# Reading a minibinder's interface with an N-acetyltransferase

An aspartate in a loop of the target, an N-acetyltransferase from Micrococcales, stood out at this binding site. The starting design, an 81-residue minibinder, gathered aromatic, aliphatic and positively charged side chains around it. Every structure and binding outcome described here was computed rather than measured.

Target sequence: MPRTSIQPIETERLRLEPLAVEHAPAMGAVLSDSRLYEFTGGTAPTRAQLESRYAAQAAGRSDDGSEWWLNWIVVDRSTGDPTGFVQATVRHDDGALVADIAWVISTRYQGHGIASEATRAMVDWLTGHKVARFTAHIHPDHQASSAVARKQGLHPTDTHVDGERRWES

Starting binder sequence: MKTLEELMKDPEFRKRVYKFLRAYRHLVRQSGKRVKGPLTEEEANQFMTPEEFEELREKFGLSEEELLKLLKEAIEEAEKF

The two are predicted to dock like this:
């Protein structure tokens, strides 16, 4: 990751756009449904909160430089509508690059394979950029997210963090 | 004085604190923004709805100030890892 800039990724139905502050206005509506927070906790962000978060996320790096933050807004190519996001936090672990990944698709767009398609595209892109291993953290009762993780080749482990199960490639 | 350690023995308090910490961890992973200093109500509302916050306060007999301190302690414990 040291010299790699985040780039747009296209799939059959989707465009993964590198996250920018300009996405915040449209993403407020996308992220407004409280059902999105059932397993992860938290609240729907205000527009001001999203603008602040996206400004920080767009930096693409942690303050100490040890992590890369790669975030894409998932856009439906046929409508131009944002549907959610996929993200990776990448760091070195024993000489290899490891990515902790996550995905959120708006309730309105769920049930159509968008999360799996977007996450697969991100994982393939990261693998092409020398990421060797992947992790995800998913609430045990969140069956839809567990299904997405399985499609990426991840397996559940017995490790838990704040009530979420760790999945590993 | 109720301590975090004593309150975390209650399964409902623990479940709510874990949900709060999941939200906090997710935000830190996305943005790198950590809570510095005392936790404010505005900050806490990013991780727990006002309704959830009030329910937890009432159930355990906690003032707003007491619960904010306990949640900040929970963040500090979580950040030791």
């Amino acid at each position: 990751m040291p010299r790699t800039s985040i780039q747009p990724i296209e799939t059959e139905r989707l465009r993964l756009e590198p996250l920018a502050v300009e996405h915040a206005p449209a993403m407020g509506a996308v992220l407004s449904d409280s059902r999105l927070y059932e397993f992860t906790g938290g609240t729907a962000p205000t527009r001001a909160q999203l603008e602040s978060r996206y400004a920080a996320q767009a930096a693409g790096r942690s303050d100490d430089g040890s992590e890369w933050w790669l975030n894409w807004i998932v856009v439906d190519r046929s409508t131009g509508d944002p549907t959610g996001f996929v993200q990776a936090t990448v760091r070195h672990d024993d000489g290899a690059l490891v990515a902790d990944i996550a995905w959120v698709i708006s309730t309105r767009y769920q049930g159509h394979g968008i999360a799996s398609e977007a996450t697969r595209a991100m994982v393939d892109w990261l693998t092409g950029h020398k990421v060797a291993r992947f992790t995800a953290h998913i609430h045990p009762d969140h069956q839809a997210s567990s299904a997405v993780a399985r499609k990426q080749g991840l397996h559940p482990t017995d490790t838990h963090v704040d009530g979420e199960r760790r999945w590993e490639s | 004085m109720k301590t975090l350690e004593e309150l975390m023995k209650d399964p409902e308090f623990r479940k709510r604190v874990y949900k709060f910490l999941r939200a906090y961890r997710h935000l830190v992973r996305q943005s790198g923004k950590r809570v510095k200093g005392p936790l404010t109500e505005e900050e806490a509302n990013q991780f727990m709805t006002p309704e959830e916050f009030e329910e937890l306060r009432e159930k355990f007999g906690l003032s707003e100030e007491e619960l904010l301190k306990l949640l900040k302690e929970a963040i500090e414990e979580a950040e030791k890892f």

That aspartate was the target's D162, met by Y18, L21, R22 and R25 on the binder's helix 2. The same helix crossed the target's loop from F39 to T43 and reached the target helix carrying R53 and Q57, while binder helix 3 ran alongside target T43. Each variant was built on and compared with the baseline, meaning the best design at that point.

## Helix 2 and the target's loops

With A23L in place, the binder was predicted to fall far short of the baseline. Binder A23, on helix 2, had rested against target G41 and shared a backbone hydrogen bond with target T40. With leucine, no reliable bound arrangement emerged. Glycine lets a neighbouring chain approach closely, so there was probably no room for the larger side chain. Alanine stayed.

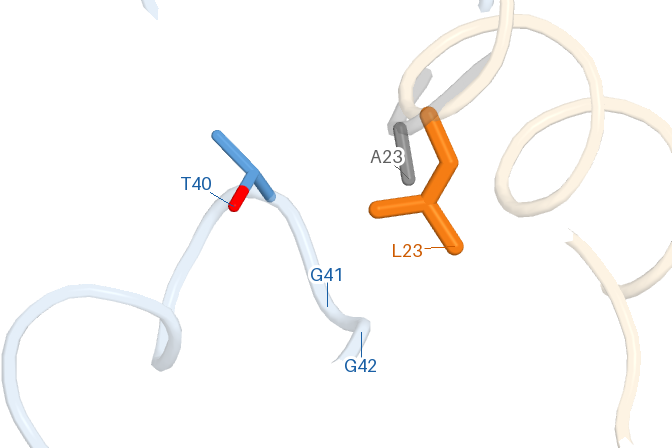
A23L beside target T40, G41 and G42, with the old side chain gray, the new one orange and target residues blue. Dashes in these pictures mark polar contacts in a single prediction; a bond that most other predictions lack is treated as absent in the text.

For the modelled complex, R22Y on helix 2 was an affinity-reducing change and was dropped. Arginine had hydrogen-bonded to the backbones of target F39 and D162. Tyrosine kept the F39 bond and formed another with target E164, but gave up the bond to D162. Contacts shifted elsewhere too, with binder Y18 leaving D162. A rigid, neutral ring may have bridged these loops less well than a flexible, charged side chain.

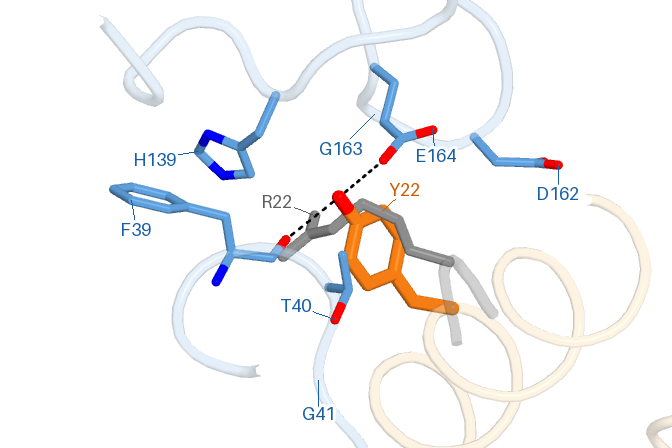
R22Y among target F39, T40, D162, G163 and E164.

## Positions away from the contact surface

K69E was assessed next, and the predicted verdict was neutral. Neither lysine nor glutamate at this position on binder helix 5 made lasting contact with the target, which plausibly explained why even a charge reversal went unnoticed. The baseline kept K69.

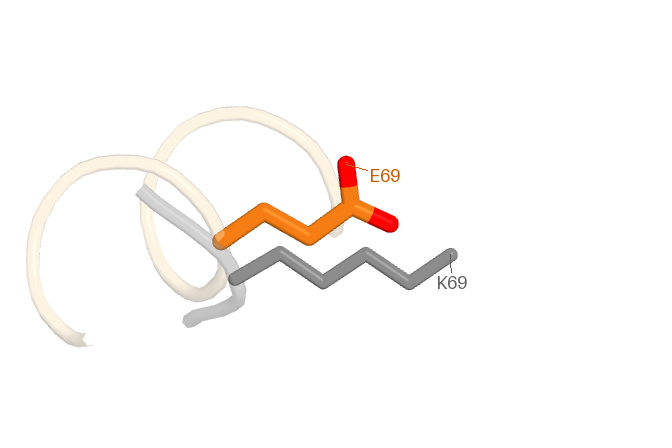
K69E, with no target residue near enough to be drawn.

With R16L in place, the binder roughly matched the baseline in predicted binding, and the mutation was not retained. Although this position belonged to helix 2, neither side chain engaged the target consistently. Sitting on the binding helix did not make it an interface residue.

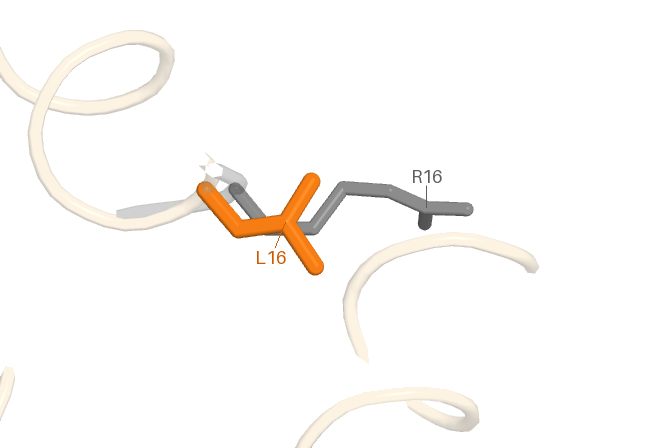
R16L, with no target residue within drawing range.

## Along helix 2 and into the adjoining loop

In the computed complex, S31T was a strongly affinity-enhancing change. Serine at the end of binder helix 2 had only grazed target A56, Q57 and W69, whereas threonine settled against target R53 and A56. Threonine keeps the hydroxyl and adds a methyl group, which probably supplied nonpolar surface that serine lacked. This variant became the baseline.

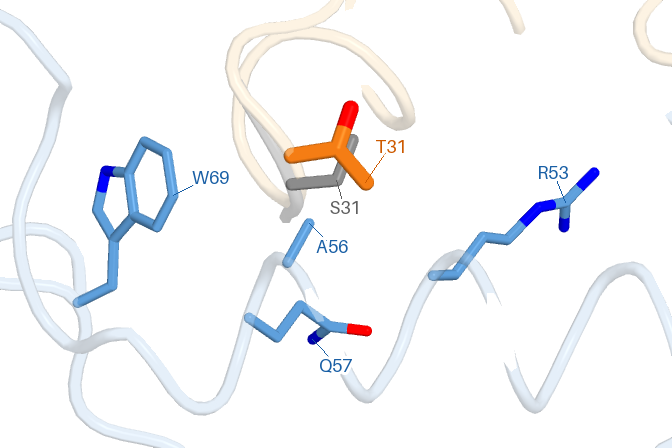
S31T near target R53, A56, Q57 and W69.

For R29K, the computed verdict was neutral. The helix 2 arginine had leaned on target T89 and formed a salt bridge with target D100. Lysine preserved only the salt bridge, suggesting that the T89 contact added little. R29 stayed in the baseline.

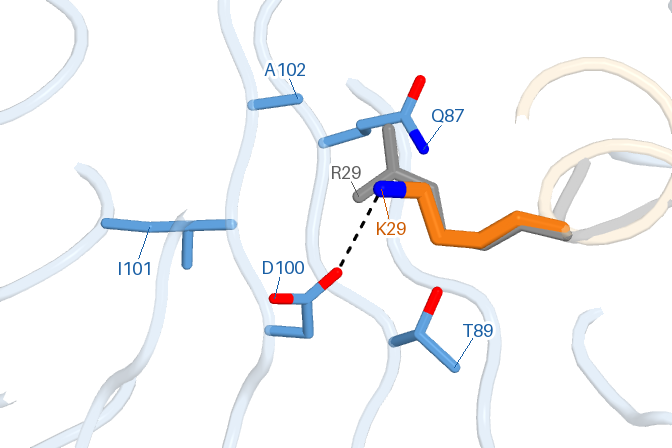
R29K near target Q87, T89 and D100.

With Q30A and G32Y together, the binder was expected to underperform the baseline by a wide margin. Alanine on helix 2 still touched target Q57, as glutamine had. In the following loop, glycine had merely brushed target W69, while tyrosine lay against it and reached target S62 and D63. However, binder T31 lost its contact with target A56. Shortening the glutamine or replacing a flexible glycine could have been responsible, and the pair did not separate these possibilities. Both were discarded despite the added contacts.

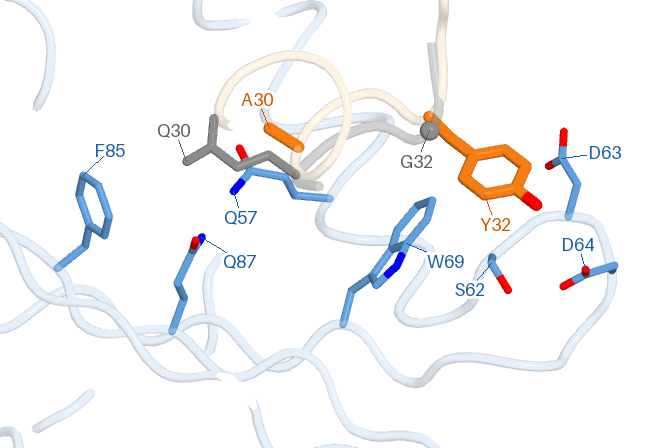
Q30A and G32Y with target Q57, S62, D63, W69 and Q87.

R25Y, on helix 2, reduced the modelled affinity and was set aside. Arginine had lain against target V161 and paired its charge with target D162, but tyrosine made only glancing contact with D162. The likely lesson was that aromatic bulk could not replace a salt bridge at this acidic loop.

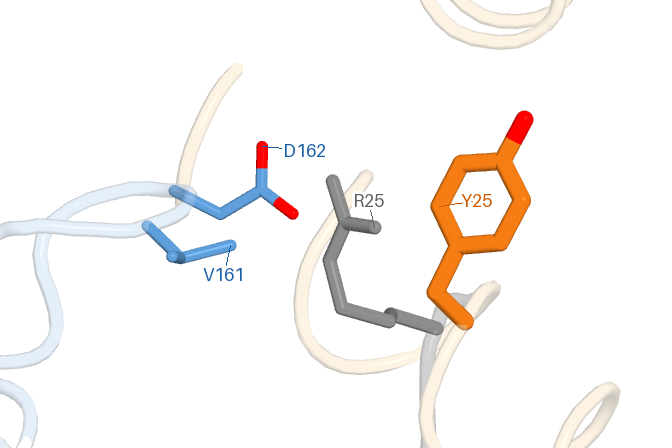
R25Y beside target V161 and D162.

H26R came next, and the predicted verdict was a gain. Histidine on helix 2 had no consistent partner, and arginine only skimmed target T40 and A102. Such light contacts did not explain the improvement, although attraction to nearby target E164 was a possibility. R26 joined the baseline.

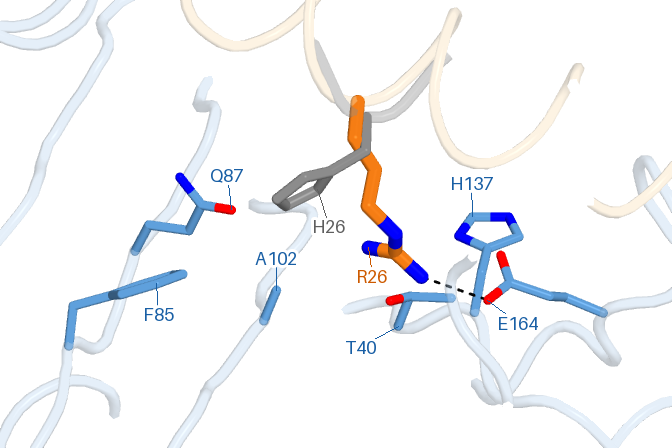
H26R among target T40, A102, H137 and E164.

With R22K in place, the binder's predicted binding dropped far below the baseline. Lysine still touched target D162, but lost arginine's hydrogen bonds to the F39 and D162 backbones and its contact with E164. Binder Y18 and L21 also came away from D162. Charge alone appeared insufficient: arginine's guanidinium group can donate hydrogen bonds across a broad, flat span, which neither lysine nor tyrosine reproduced. R22 was kept.

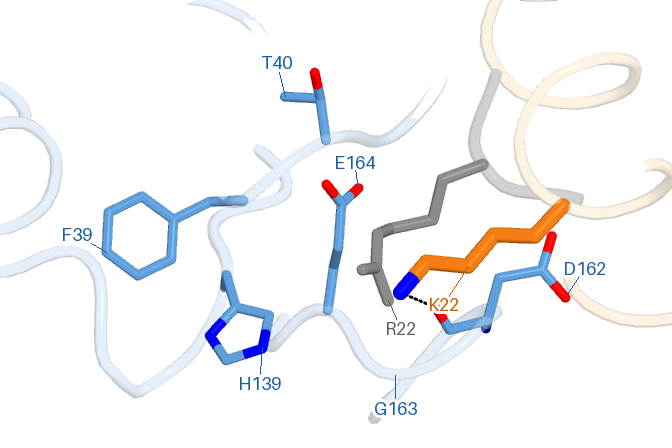
R22K among target F39, T40, D162 and E164.

For the modelled complex, K19S with R26S was a strongly affinity-reducing combination. Binder K19 had hydrogen-bonded to the backbone of target E38 and rested on E38 and G41, whereas serine scarcely reached the target's T40 to G42 stretch. Binder S26 lost the arginine's light contacts. Both helix 2 side chains had given up length and charge, so the damage could not be assigned to either alone. Neither mutation was carried forward.

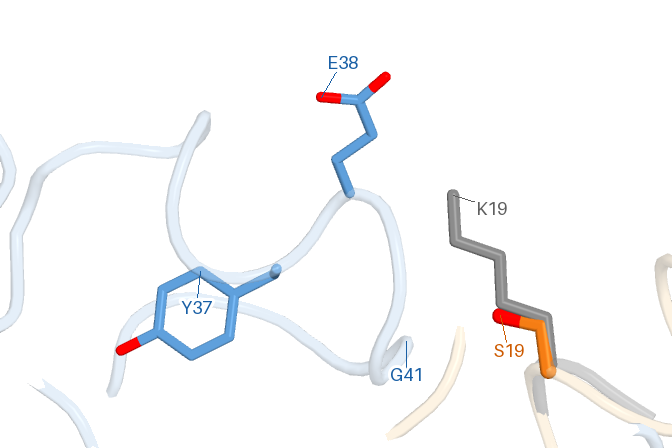
K19S beside target Y37, E38 and G41.

## Helix 3, the C-terminus and the face of helix 2

For N45T, the predicted verdict was neutral. On binder helix 3, both asparagine and threonine made a backbone hydrogen bond with target T43, an interaction that seemed indifferent to the side chain. The baseline retained N45.

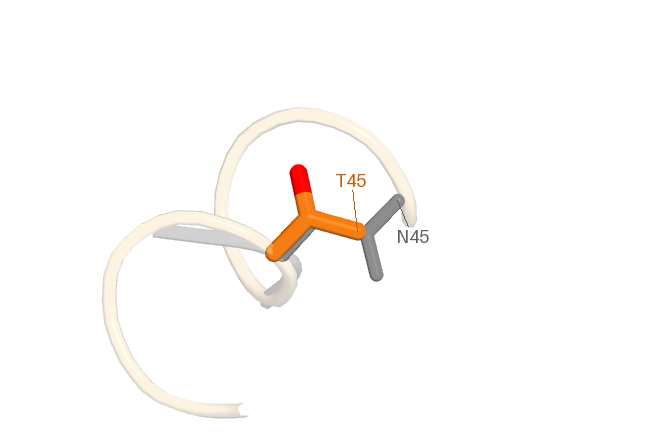
N45T, with no target residue close enough to be drawn.

With R29A and F81R in place, the binder was predicted to outperform the baseline, and both mutations were adopted. Alanine on helix 2 surrendered the salt bridge with target D100 and only brushed target W69 and T89. At the binder's C-terminus, where phenylalanine had made no lasting contact, arginine formed a salt bridge with target D162. Extra positive charge beside that loop was a plausible explanation, though neither mutation was tested alone. The D100 bridge was evidently dispensable in this setting.

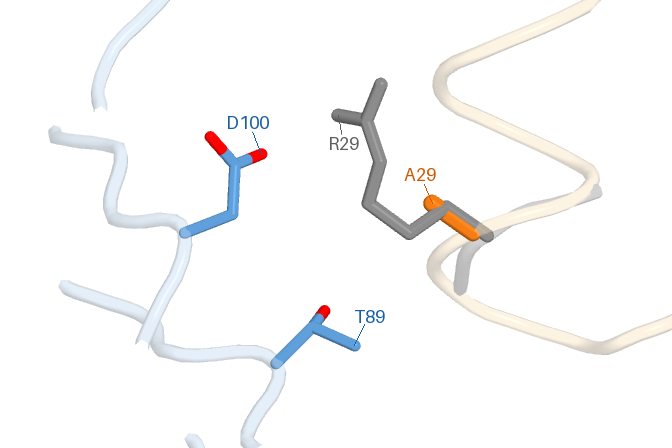
R29A beside target T89 and D100.

The pairing of R25K and N45S lowered the computed affinity and was rejected. In this baseline, binder R25 touched target V161 and formed salt bridges with both D162 and E164. Lysine engaged only D162, and binder A23 lost its backbone hydrogen bond with target T40. Serine on helix 3 preserved the backbone bond with target T43. These contacts and the neutral N45T result made lysine the likelier cause, without isolating it.

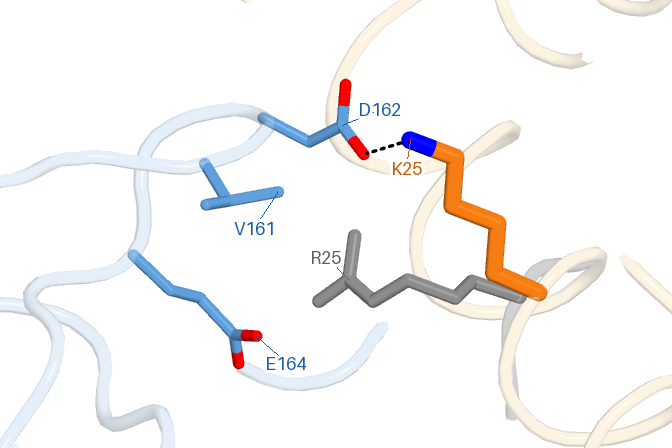
R25K beside target V161, D162 and E164.

T31Y and N45Y were assessed together, and the computed verdict was neutral. Binder Y31 kept threonine's contacts with target R53 and A56 and added packing and a hydrogen bond with target S52. Binder Y45 maintained the backbone bond with target T43. Nearby, binder R26 gained a bond to the backbone of target H137, and binder Q30 switched its hydrogen bond from target Q87 to Q57. The end of helix 2 apparently had room for a ring, but the pair brought no net benefit and was not kept.

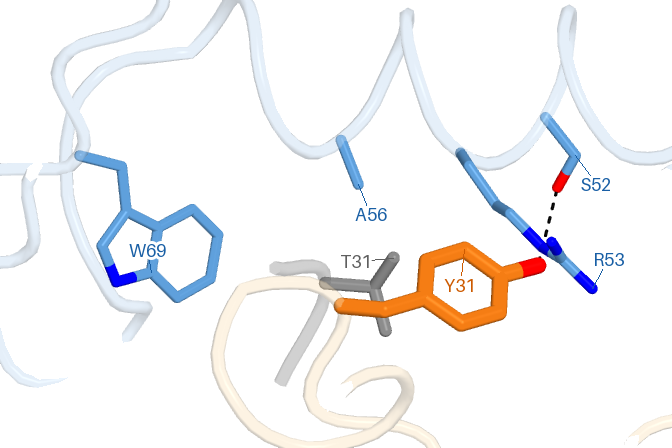
T31Y near target S52, R53, A56 and W69.

With K33S in place, the binder was expected to bind about as well as the baseline. This lysine, in the loop after helix 2, had only grazed target S52 and A56, and serine made no persistent contact. There was probably little to lose, and K33 remained.

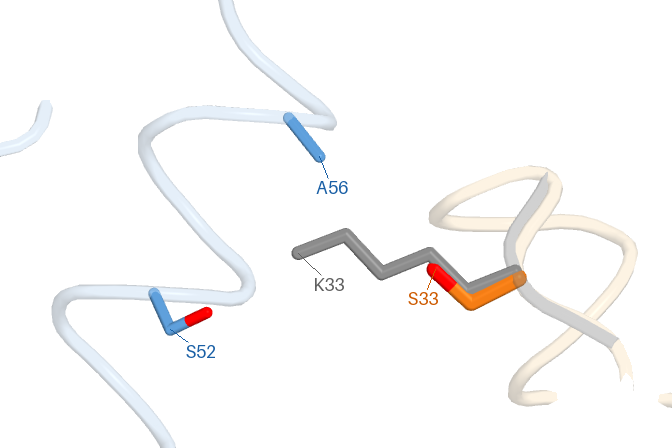
K33S near target S52 and A56.

In the modelled complex, F47Y on helix 3 was an affinity-neutral change and was not adopted. Both residues formed the same main-chain hydrogen bond with the backbone of target G42, and tyrosine's extra hydroxyl seemed to find no partner. Binder Q46 lost a backbone bond with target T43 at no clear cost.

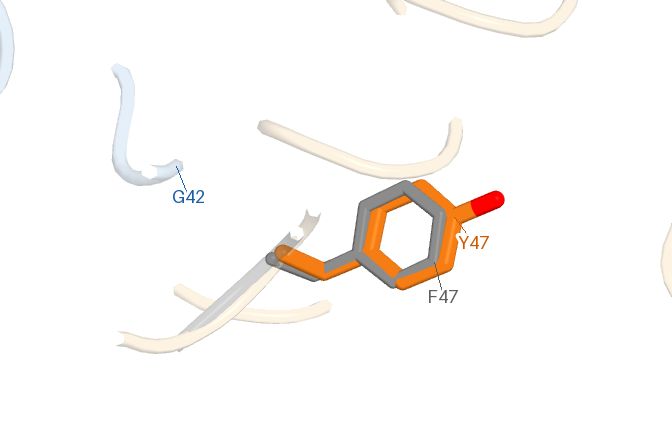
F47Y beside target G42.

For A23E, the predicted verdict was a large loss. Alanine's close fit against target T40 and G41 gave way to a complex that could not be modelled with confidence. Since nonpolar leucine and charged glutamate had fared alike at this helix 2 position, size was the simplest shared explanation. A23 was retained.

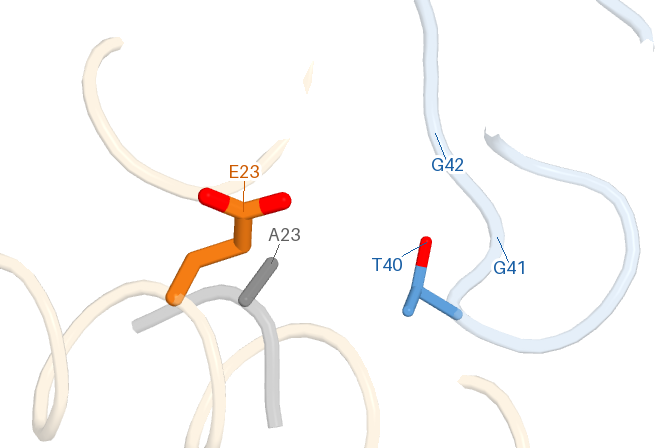
A23E beside target T40, G41 and G42.

## The interface as a whole

The best design carried S31T, H26R, R29A and F81R. It was predicted to bind far better than the starting design, and its interface was modelled with confidence. In that structure, binder R26 rested on target T40 and formed a salt bridge with target E164.

Final binder sequence: MKTLEELMKDPEFRKRVYKFLRAYRRLVAQTGKRVKGPLTEEEANQFMTPEEFEELREKFGLSEEELLKLLKEAIEEAEKR

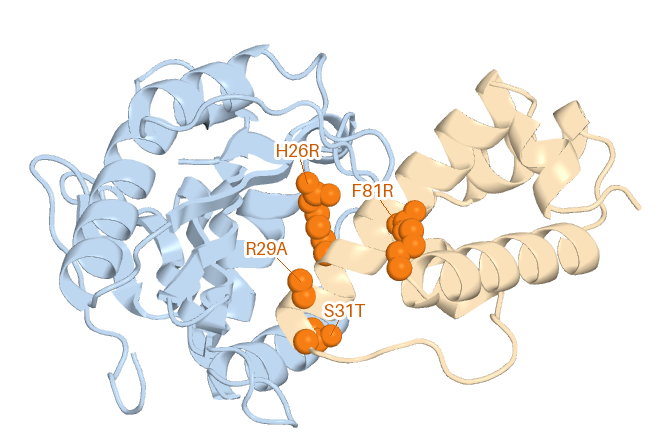
The whole final complex, with the target pale blue, the binder pale orange and side chains that differ from the start as orange spheres.

The predictions favored a binder whose helix 2 presented arginines to the target's acidic D162 and E164 loop. Position 22 called for arginine's hydrogen bonds to the target backbone, with neither lysine nor tyrosine an adequate substitute. Arginine was also preferred at 25 and 26, and at 81 when combined with alanine at 29. Position 23 needed to stay small against target G41, while position 31 benefited from a side chain, such as threonine, that could lie against target R53 and A56.

Helix 3 met the target largely through backbone hydrogen bonds and appeared tolerant at binder positions 45 and 47, while the mutations tried at 16, 33 and 69 made little difference. The predictions argued against bulk at 23, replacing the arginines at 22 or 25, shortening 19 and 26 together to serine, and combining Q30A with G32Y.